# Designing a nanobody against lysozyme

The target is lysozyme: MADAGMDVLRLAGEVLRDTDDAAAAAHRFEALASWVFNLGATNLSSSTMLKRIKEKRWEDAAREMLRWDKATVDGVKKTLPGLTKRRQSEAHYFLTGEVVIF

The starting nanobody, numbered sequentially like the target: EVQLVESGGGLVQAGGSLRLSCAASGSISNLIAMGWYRQAPGKQRVVVASITRGGLTIYSNSVKGRFTISRDNAKNTVYLQMNSLKPEDTAVYYCWLKLGGRRNYWGQGTQVTVSS

In silico complex, binder last:
């Protein structure tokens, strides 16, 4: 998580800190760190999700977070239920600050 | 100060449908999300569905495709349309409201019982 957190700060730190809502900044950062830990900084850096984050379109960013629930299994890209659950919890925490397991 | 009033629960046969409603009243400011949780006998309360201020819906996997959450912005009311009900959906369903400033509100709960 520490390395993922540093990647989030490098890629999105300026926009995340540019707010008067310290609690929102904190749970947005934490959700992104969880996402990056699982999916990697390269995926964040090239994502539509990061574009929405930089525009402060938080709902749209969360919608993009939810899309990242697939993995390649035997050469085929498939939705994995465990990834879907993780993305749902991350997106919910990103927007609300509530830890919820879907 | 916010109050949540749930309605629409009851007894239904498996395969049936119910529609839950929850009206929020009082000082609603900085709305973040509304949603539904449920608690089955002997189990902990778990999320069923949530809908954010901007309309993003998130469902638990156990209800995805069968339940639909929606909101009437003008009335501060959230709905849960429950189709294809199963005995495992039997629970007390609670309305939930999240406002800014770390404020959470819960309804009193409405019983849903699905008989086989």
């Amino acid at each position: 998580m520490a390395d993922a957190g540093m990647d989030v700060l490098r890629l999105a730190g300026e926009v995340l800190r540019d707010t008067d809502d310290a609690a929102a900044a904190a749970h947005r950062f934490e959700a992104l760190a969880s996402w990056v830990f699982n999916l990697g900084a390269t995926n964040l850096s090239s994502s539509t999700m990061l574009k929405r984050i930089k525009e402060k379109r938080w709902e749209d960013a969360a919608r993009e977070m939810l899309r990242w629930d697939k993995a390649t299994v035997d050469g085929v890209k498939k939705t994995l239920p465990g990834l879907t659950k993780r993305r749902q919890s991350e997106a919910h925490y990103f927007l609300t600050g509530e830890v919820v397991i879907f | 100060e916010v109050q949540l009033v749930e309605s629409g629960g009851g007894l239904v046969q498996a395969g049936g449908s119910l529609r839950l409603s929850c009206a929020a009243s009082g000082s609603i400011s900085n709305l973040i999300a509304m949603g539904w949780y449920r608690q089955a006998p002997g189990k902990q309360r778990v999320v069923v569905a949530s809908i954010t201020r901007g309309g993003l819906t998130i469902y638990s996997n156990s209800v995805k495709g069968r339940f639909t959450i929606s909101r009437d912005n003008a009335k501060n009311t959230v709905y849960l349309q429950m189709n294809s009900l199963k005995p495992e959906d039997t629970a007390v369903y609670y309305c939930w409201l999240k406002l800014g400033g770390r404020r959470n509100y819960w309804g009193q709960g409405t019983q849903v019982t699905v008989s086989s």

Every structure and outcome here was computed, and none comes from a binding measurement.

## 1. L56D+I58H

According to the prediction, L56D+I58H bound far worse than the starting design, the first incumbent. In the binder's CDR2, Leu56 had rested against target Ala62, Arg63 and Leu66, and Ile58 against target Gln88, His92 and Phe102. The variant could not be placed reliably, perhaps because polar side chains suited this largely greasy patch poorly.

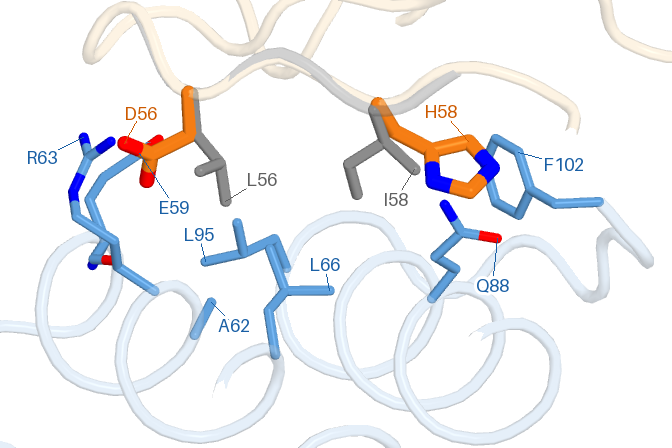
L56D and I58H laid onto the earlier pose near target Arg63, Leu66 and Phe102, with old side chains gray, new ones orange and target residues blue. The close-ups each come from a single predicted structure, whose polar contacts are dashed; the text follows the consensus of the predictions, so the two can differ.

## 2. S50K+G54E

If S50K+G54E was made, predicted binding fell far below the incumbent's. In CDR2, Ser50 had hydrogen-bonded to target His92, and the Gly54 backbone to target Glu59. No dependable pose emerged. A long lysine may have crowded the histidine, or the new glutamate may have repelled the target's.

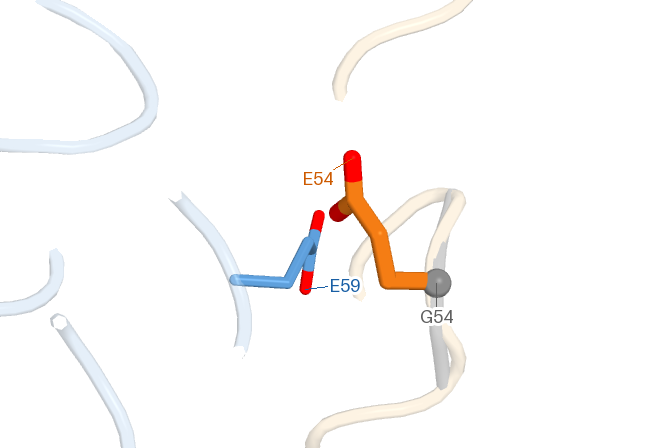
G54E laid onto the earlier pose beside target Glu59.

## 3. G54N

The computed affinity of G54N came out behind the incumbent's. Asn54 kept the backbone hydrogen bond and added packing against target Glu59, while binder Leu56 lost target Leu66. New contacts elsewhere did not compensate. Glycine's backbone freedom may matter in this loop.

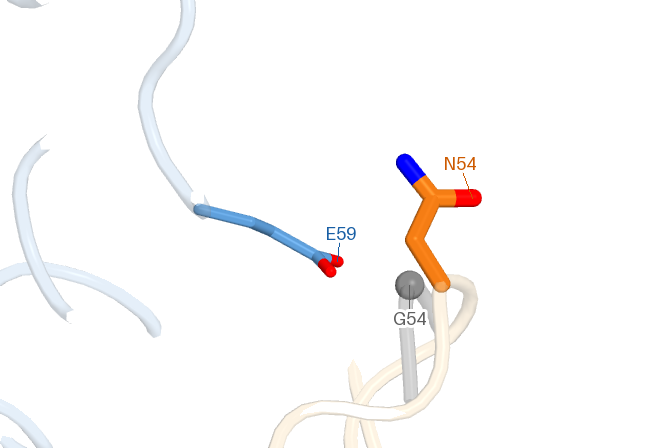
G54N beside target Glu59.

## 4. T52V+Y59E

With T52V+Y59E installed, the nanobody was modelled as roughly equivalent to the incumbent. In CDR2, Val52 traded threonine's hydrogen bond to target Glu59 for packing against that residue and target Leu95. Binder position 59 still bonded to target Gln88 through its backbone, which may explain why such a different side chain was tolerated.

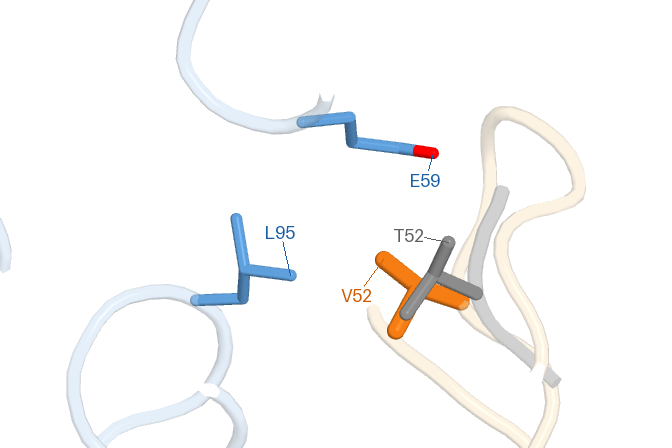
T52V next to target Glu59 and Leu95.

## 5. G54R+I58P

The prediction had G54R+I58P binding worse than the incumbent. Arg54 kept the backbone bond to target Glu59 and added a salt bridge to target Asp60. Pro58 retained target Gln88 and Phe102 but lost His92, as did binder Ser50, and the salt bridge from binder Lys98 to target Glu98 broke. These losses plausibly outweighed the new charge pair.

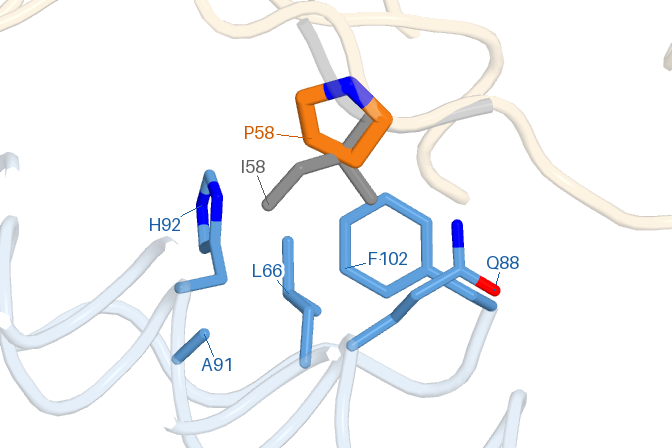
I58P among target Gln88, His92 and Phe102.

## 6. I32S+T52N+I58N+Y59V

Making I32S+T52N+I58N+Y59V left expected binding far weaker than the incumbent's. CDR1's Ile32 had leaned on target Thr96, and the three CDR2 residues had engaged target Glu59, Gln88, His92 and Phe102. The model found no convincing placement. Replacing two hydrophobic isoleucines with small polar residues was a likely cause, though not an isolated one.

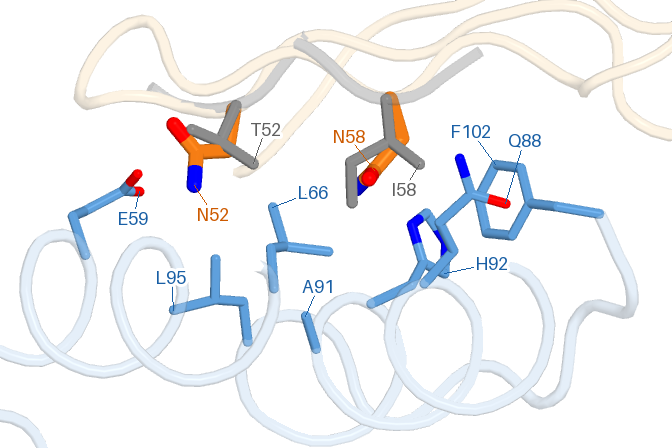
I58N and T52N laid onto the earlier pose near target Glu59, Gln88, His92 and Phe102.

## 7. N104I

The predicted affinity of N104I trailed the incumbent's. In CDR3, Asn104's hydrogen bond to target Glu98 gave way to packing by isoleucine. Framework Val46 and Val47 picked up target Ile101, but Ser50 lost target His92 and Leu56 lost target Leu66. A bulky hydrophobe may have been a poor neighbor for the carboxylate.

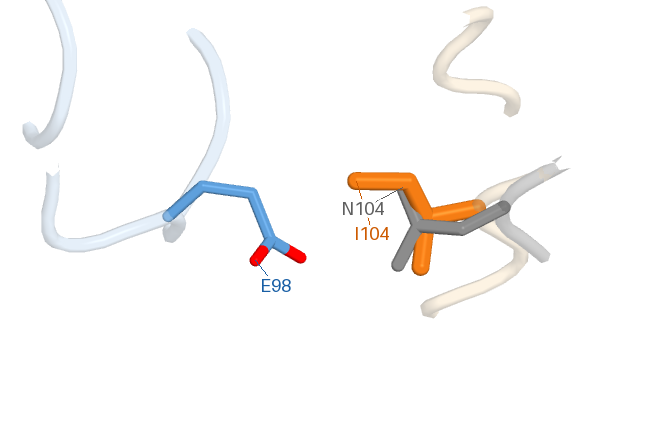
N104I beside target Glu98.

## 8. Y59V+N104P

With Y59V+N104P in place, the nanobody was predicted to be a superior binder, and it became the incumbent. Val59 kept the backbone bond to target Gln88, and Pro104 packed against target Glu98 instead of hydrogen-bonding to it.

In the framework, Tyr37 met target Val100, Val46 met target Ile101, and Val47 formed a backbone-to-backbone hydrogen bond with Ile101. Binder Ser50 lost its bond to target His92. Similar shifts had accompanied weaker variants, so contacts alone did not explain the gain. Proline may have steadied CDR3, but neither change was tested alone.

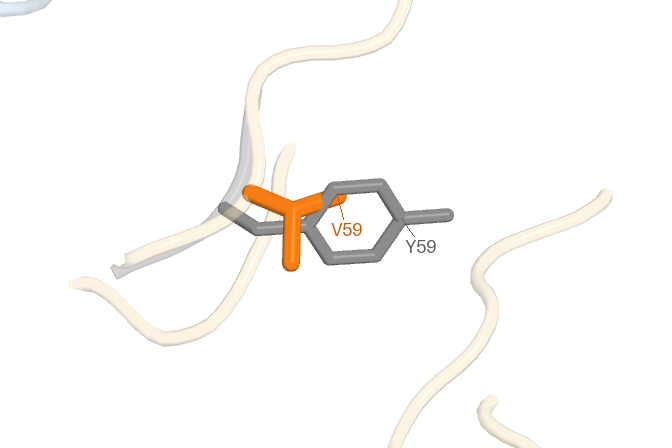
Y59V, with no target residue close enough to be drawn.

## 9. N30G+M34V+V59Y+P104V

According to the prediction, N30G+M34V+V59Y+P104V bound far worse than the incumbent. CDR1 positions 30 and 34 made no lasting target contact before or after, and Tyr59 kept the backbone bond to target Gln88. Val104 only grazed target Glu98, and binder Leu56 lost target Ala62. These modest shifts hardly accounted for the drop; altered loop shape or internal packing may have contributed.

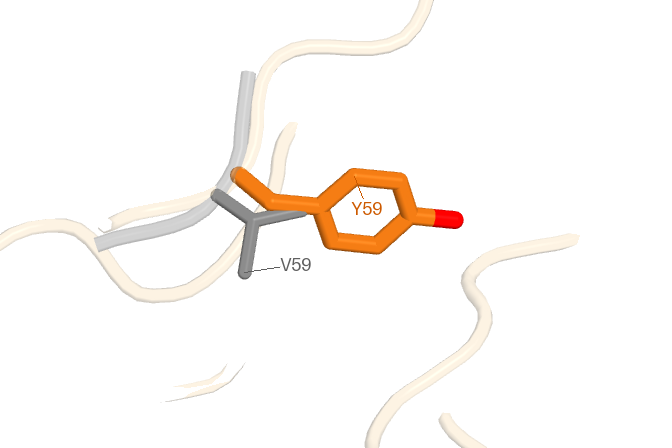
V59Y, with no target residue near enough to be drawn.

## 10. T52N+G55E+L56E+I58Q

If T52N+G55E+L56E+I58Q was introduced, computed binding dropped far below the incumbent's. Binder Thr52 had bonded to target Glu59, Gly55 had brushed it, and Leu56 and Ile58 had together covered target Ala62, Arg63, Leu66, Gln88 and Phe102. No trustworthy pose remained. The changes probably stripped hydrophobic packing from CDR2 while bringing acids near target Glu59 and Asp60.

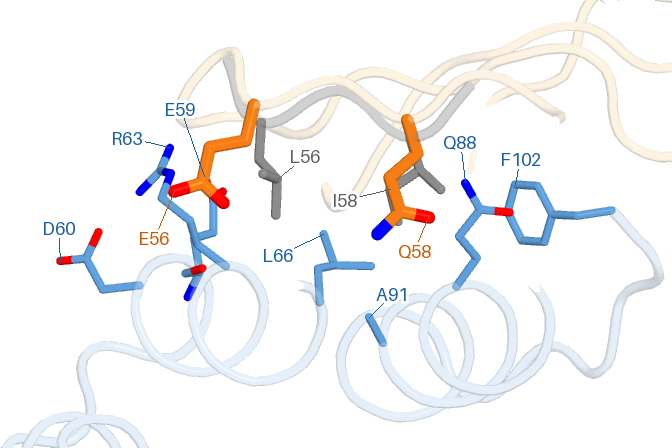
I58Q and L56E laid onto the earlier pose near target Glu59, Asp60, Arg63, Leu66 and Phe102.

## 11. T52V

The modelled affinity of T52V came out about even with the incumbent's, and the change was not kept. Valine again gave up the hydrogen bond to target Glu59 and packed against it and target Leu95. The backbones of binder Gly55 and Leu56 now bonded to that glutamate, perhaps making up for the missing hydroxyl.

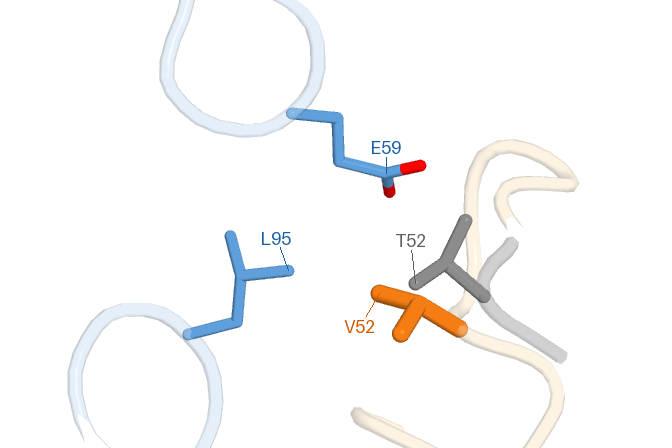
T52V alongside target Glu59 and Leu95.

## 12. L56F+I58V

With L56F+I58V installed, the nanobody was predicted to be far inferior to the incumbent. Leu56 had sat against target Ala62 and Arg63, and Ile58 against target Leu66, Gln88 and Phe102. Both replacements were hydrophobic, yet the complex could not be modelled with confidence. Shape probably mattered too: phenylalanine may have been too bulky, or valine too short.

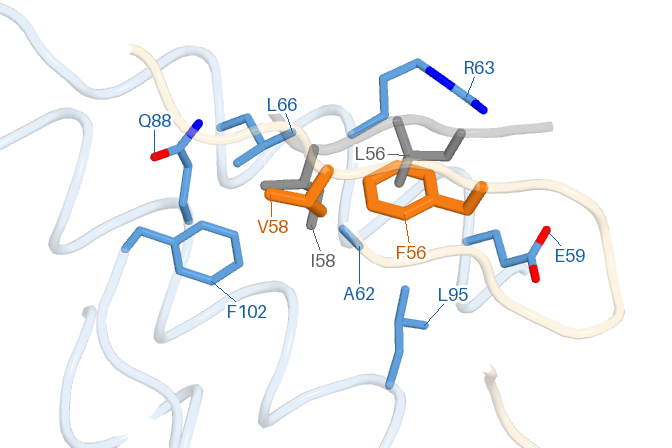
L56F and I58V laid onto the earlier pose near target Ala62, Arg63, Leu66 and Phe102.

## 13. R53I+I58N+V59I+P104S

The prediction put R53I+I58N+V59I+P104S far behind the incumbent. CDR2 position 53 stayed only marginally in touch with target Glu59. Asn58 lost target Leu66, Ile59 lost the backbone bond to target Gln88, and framework Val46 and Val47 let go of target Ile101. Ser104 hydrogen-bonded to target Glu98 where proline had packed, but this apparently could not offset the wider losses.

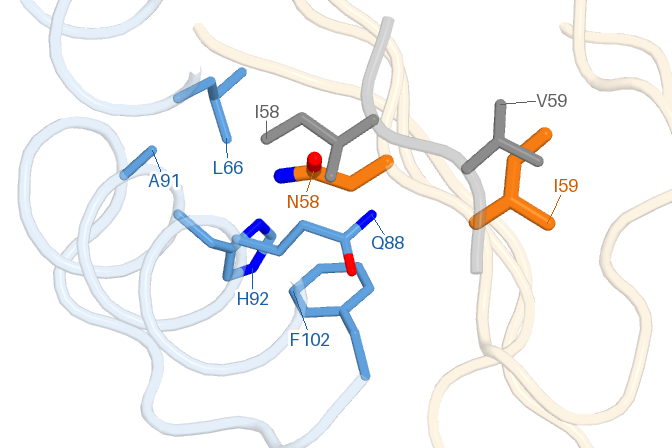
I58N and V59I near target Leu66, Gln88 and Phe102.

## 14. W96F

If W96F was made, the nanobody was expected to bind better, so this variant became the incumbent. CDR3's Phe96 packed against target His92 just as tryptophan had, and no other contacts shifted. The gain belonged to this single change, although the contacts did not reveal why. The smaller ring may simply have fitted more comfortably.

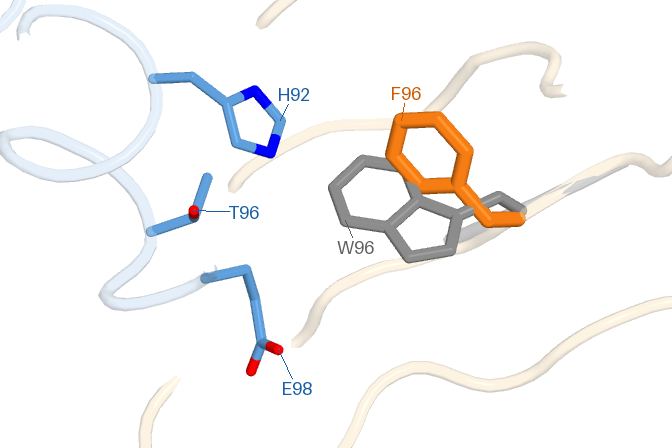
W96F near target His92, Thr96 and Glu98.

## 15. I32A+A33D+G55L+F96I

The computed affinity of I32A+A33D+G55L+F96I fell far short of the incumbent's. Binder Ile32 had packed on target Thr96, Ala33 had skimmed it, Gly55 had brushed target Glu59, and Phe96 had covered target His92. The variant had no reliable pose. Shrinking two packing residues and placing a charge near target Leu95 and Thr96 could each have hurt.

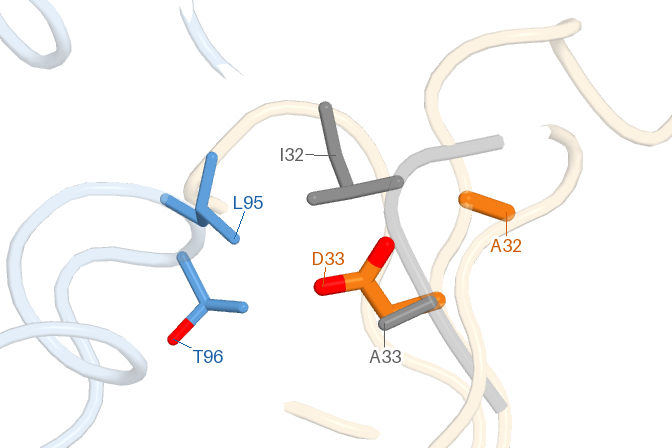
A33D and I32A laid onto the earlier pose beside target Leu95 and Thr96.

## 16. A33M+G100E+G101R+R102K

With A33M+G100E+G101R+R102K installed, the nanobody was predicted to bind better than the incumbent, and it took over. In CDR1, Met33 reached target His92, Leu95 and Thr96, where alanine had hardly made contact. Binder Ile32 moved from target Thr96 to Leu95, and Leu56 regained target Leu66.

In CDR3, Arg101 formed salt bridges with target Asp20 and Asp21, which glycine had not engaged. Glu100 and Lys102 made no persistent contact, and Lys98 lost its salt bridge to target Glu98. Met33 and Arg101 looked the likeliest contributors, but neither was tested separately.

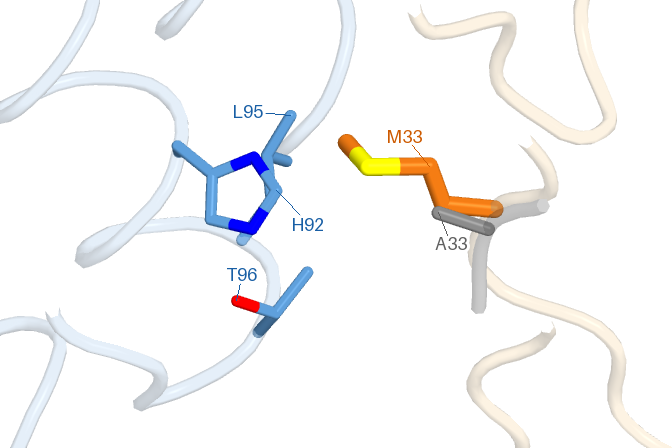
A33M against target His92, Leu95 and Thr96.

## What the predictions favor

The best design carried A33M+Y59V+W96F+G100E+G101R+R102K+N104P and was predicted to bind far better than the start, with a confidently modelled interface.

Its sequence: EVQLVESGGGLVQAGGSLRLSCAASGSISNLIMMGWYRQAPGKQRVVVASITRGGLTIVSNSVKGRFTISRDNAKNTVYLQMNSLKPEDTAVYYCFLKLERKRPYWGQGTQVTVSS

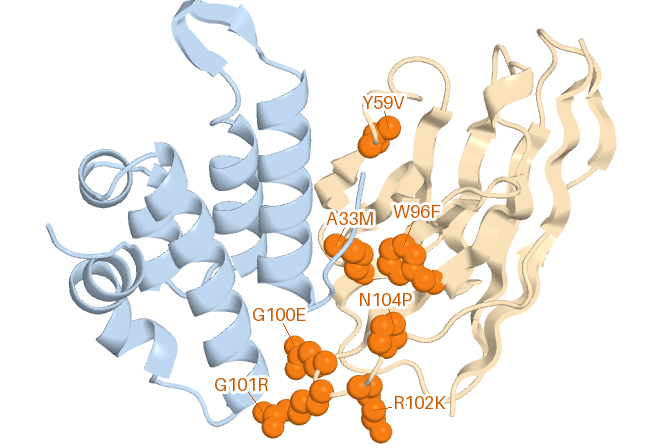
The final complex, with the target pale blue, the binder pale orange and side chains that differ from the start as orange spheres.

The predictions favor well-fitted hydrophobic side chains on the target's helices. In the binder, that means Leu56 and Ile58 around target Leu66 and Phe102, phenylalanine at 96 on target His92, and Ile32 with Met33 near target Leu95. Framework Tyr37, Val46 and Val47 hold the target's tail from Val100 to Phe102.

Binder Gly54 and Val59 supply backbone hydrogen bonds to target Glu59 and Gln88, while position 52 accepts threonine or valine. Arginine at binder 101 pairs with target Asp20 and Asp21, and proline at 104 rests on target Glu98, though both arrived alongside other changes.

The predictions argue against replacing binder Gly54, putting isoleucine at 104, or disturbing the Leu56 and Ile58 pair. Every variant that altered either of those two fared worse, even with hydrophobic replacements, although each carried more than one change.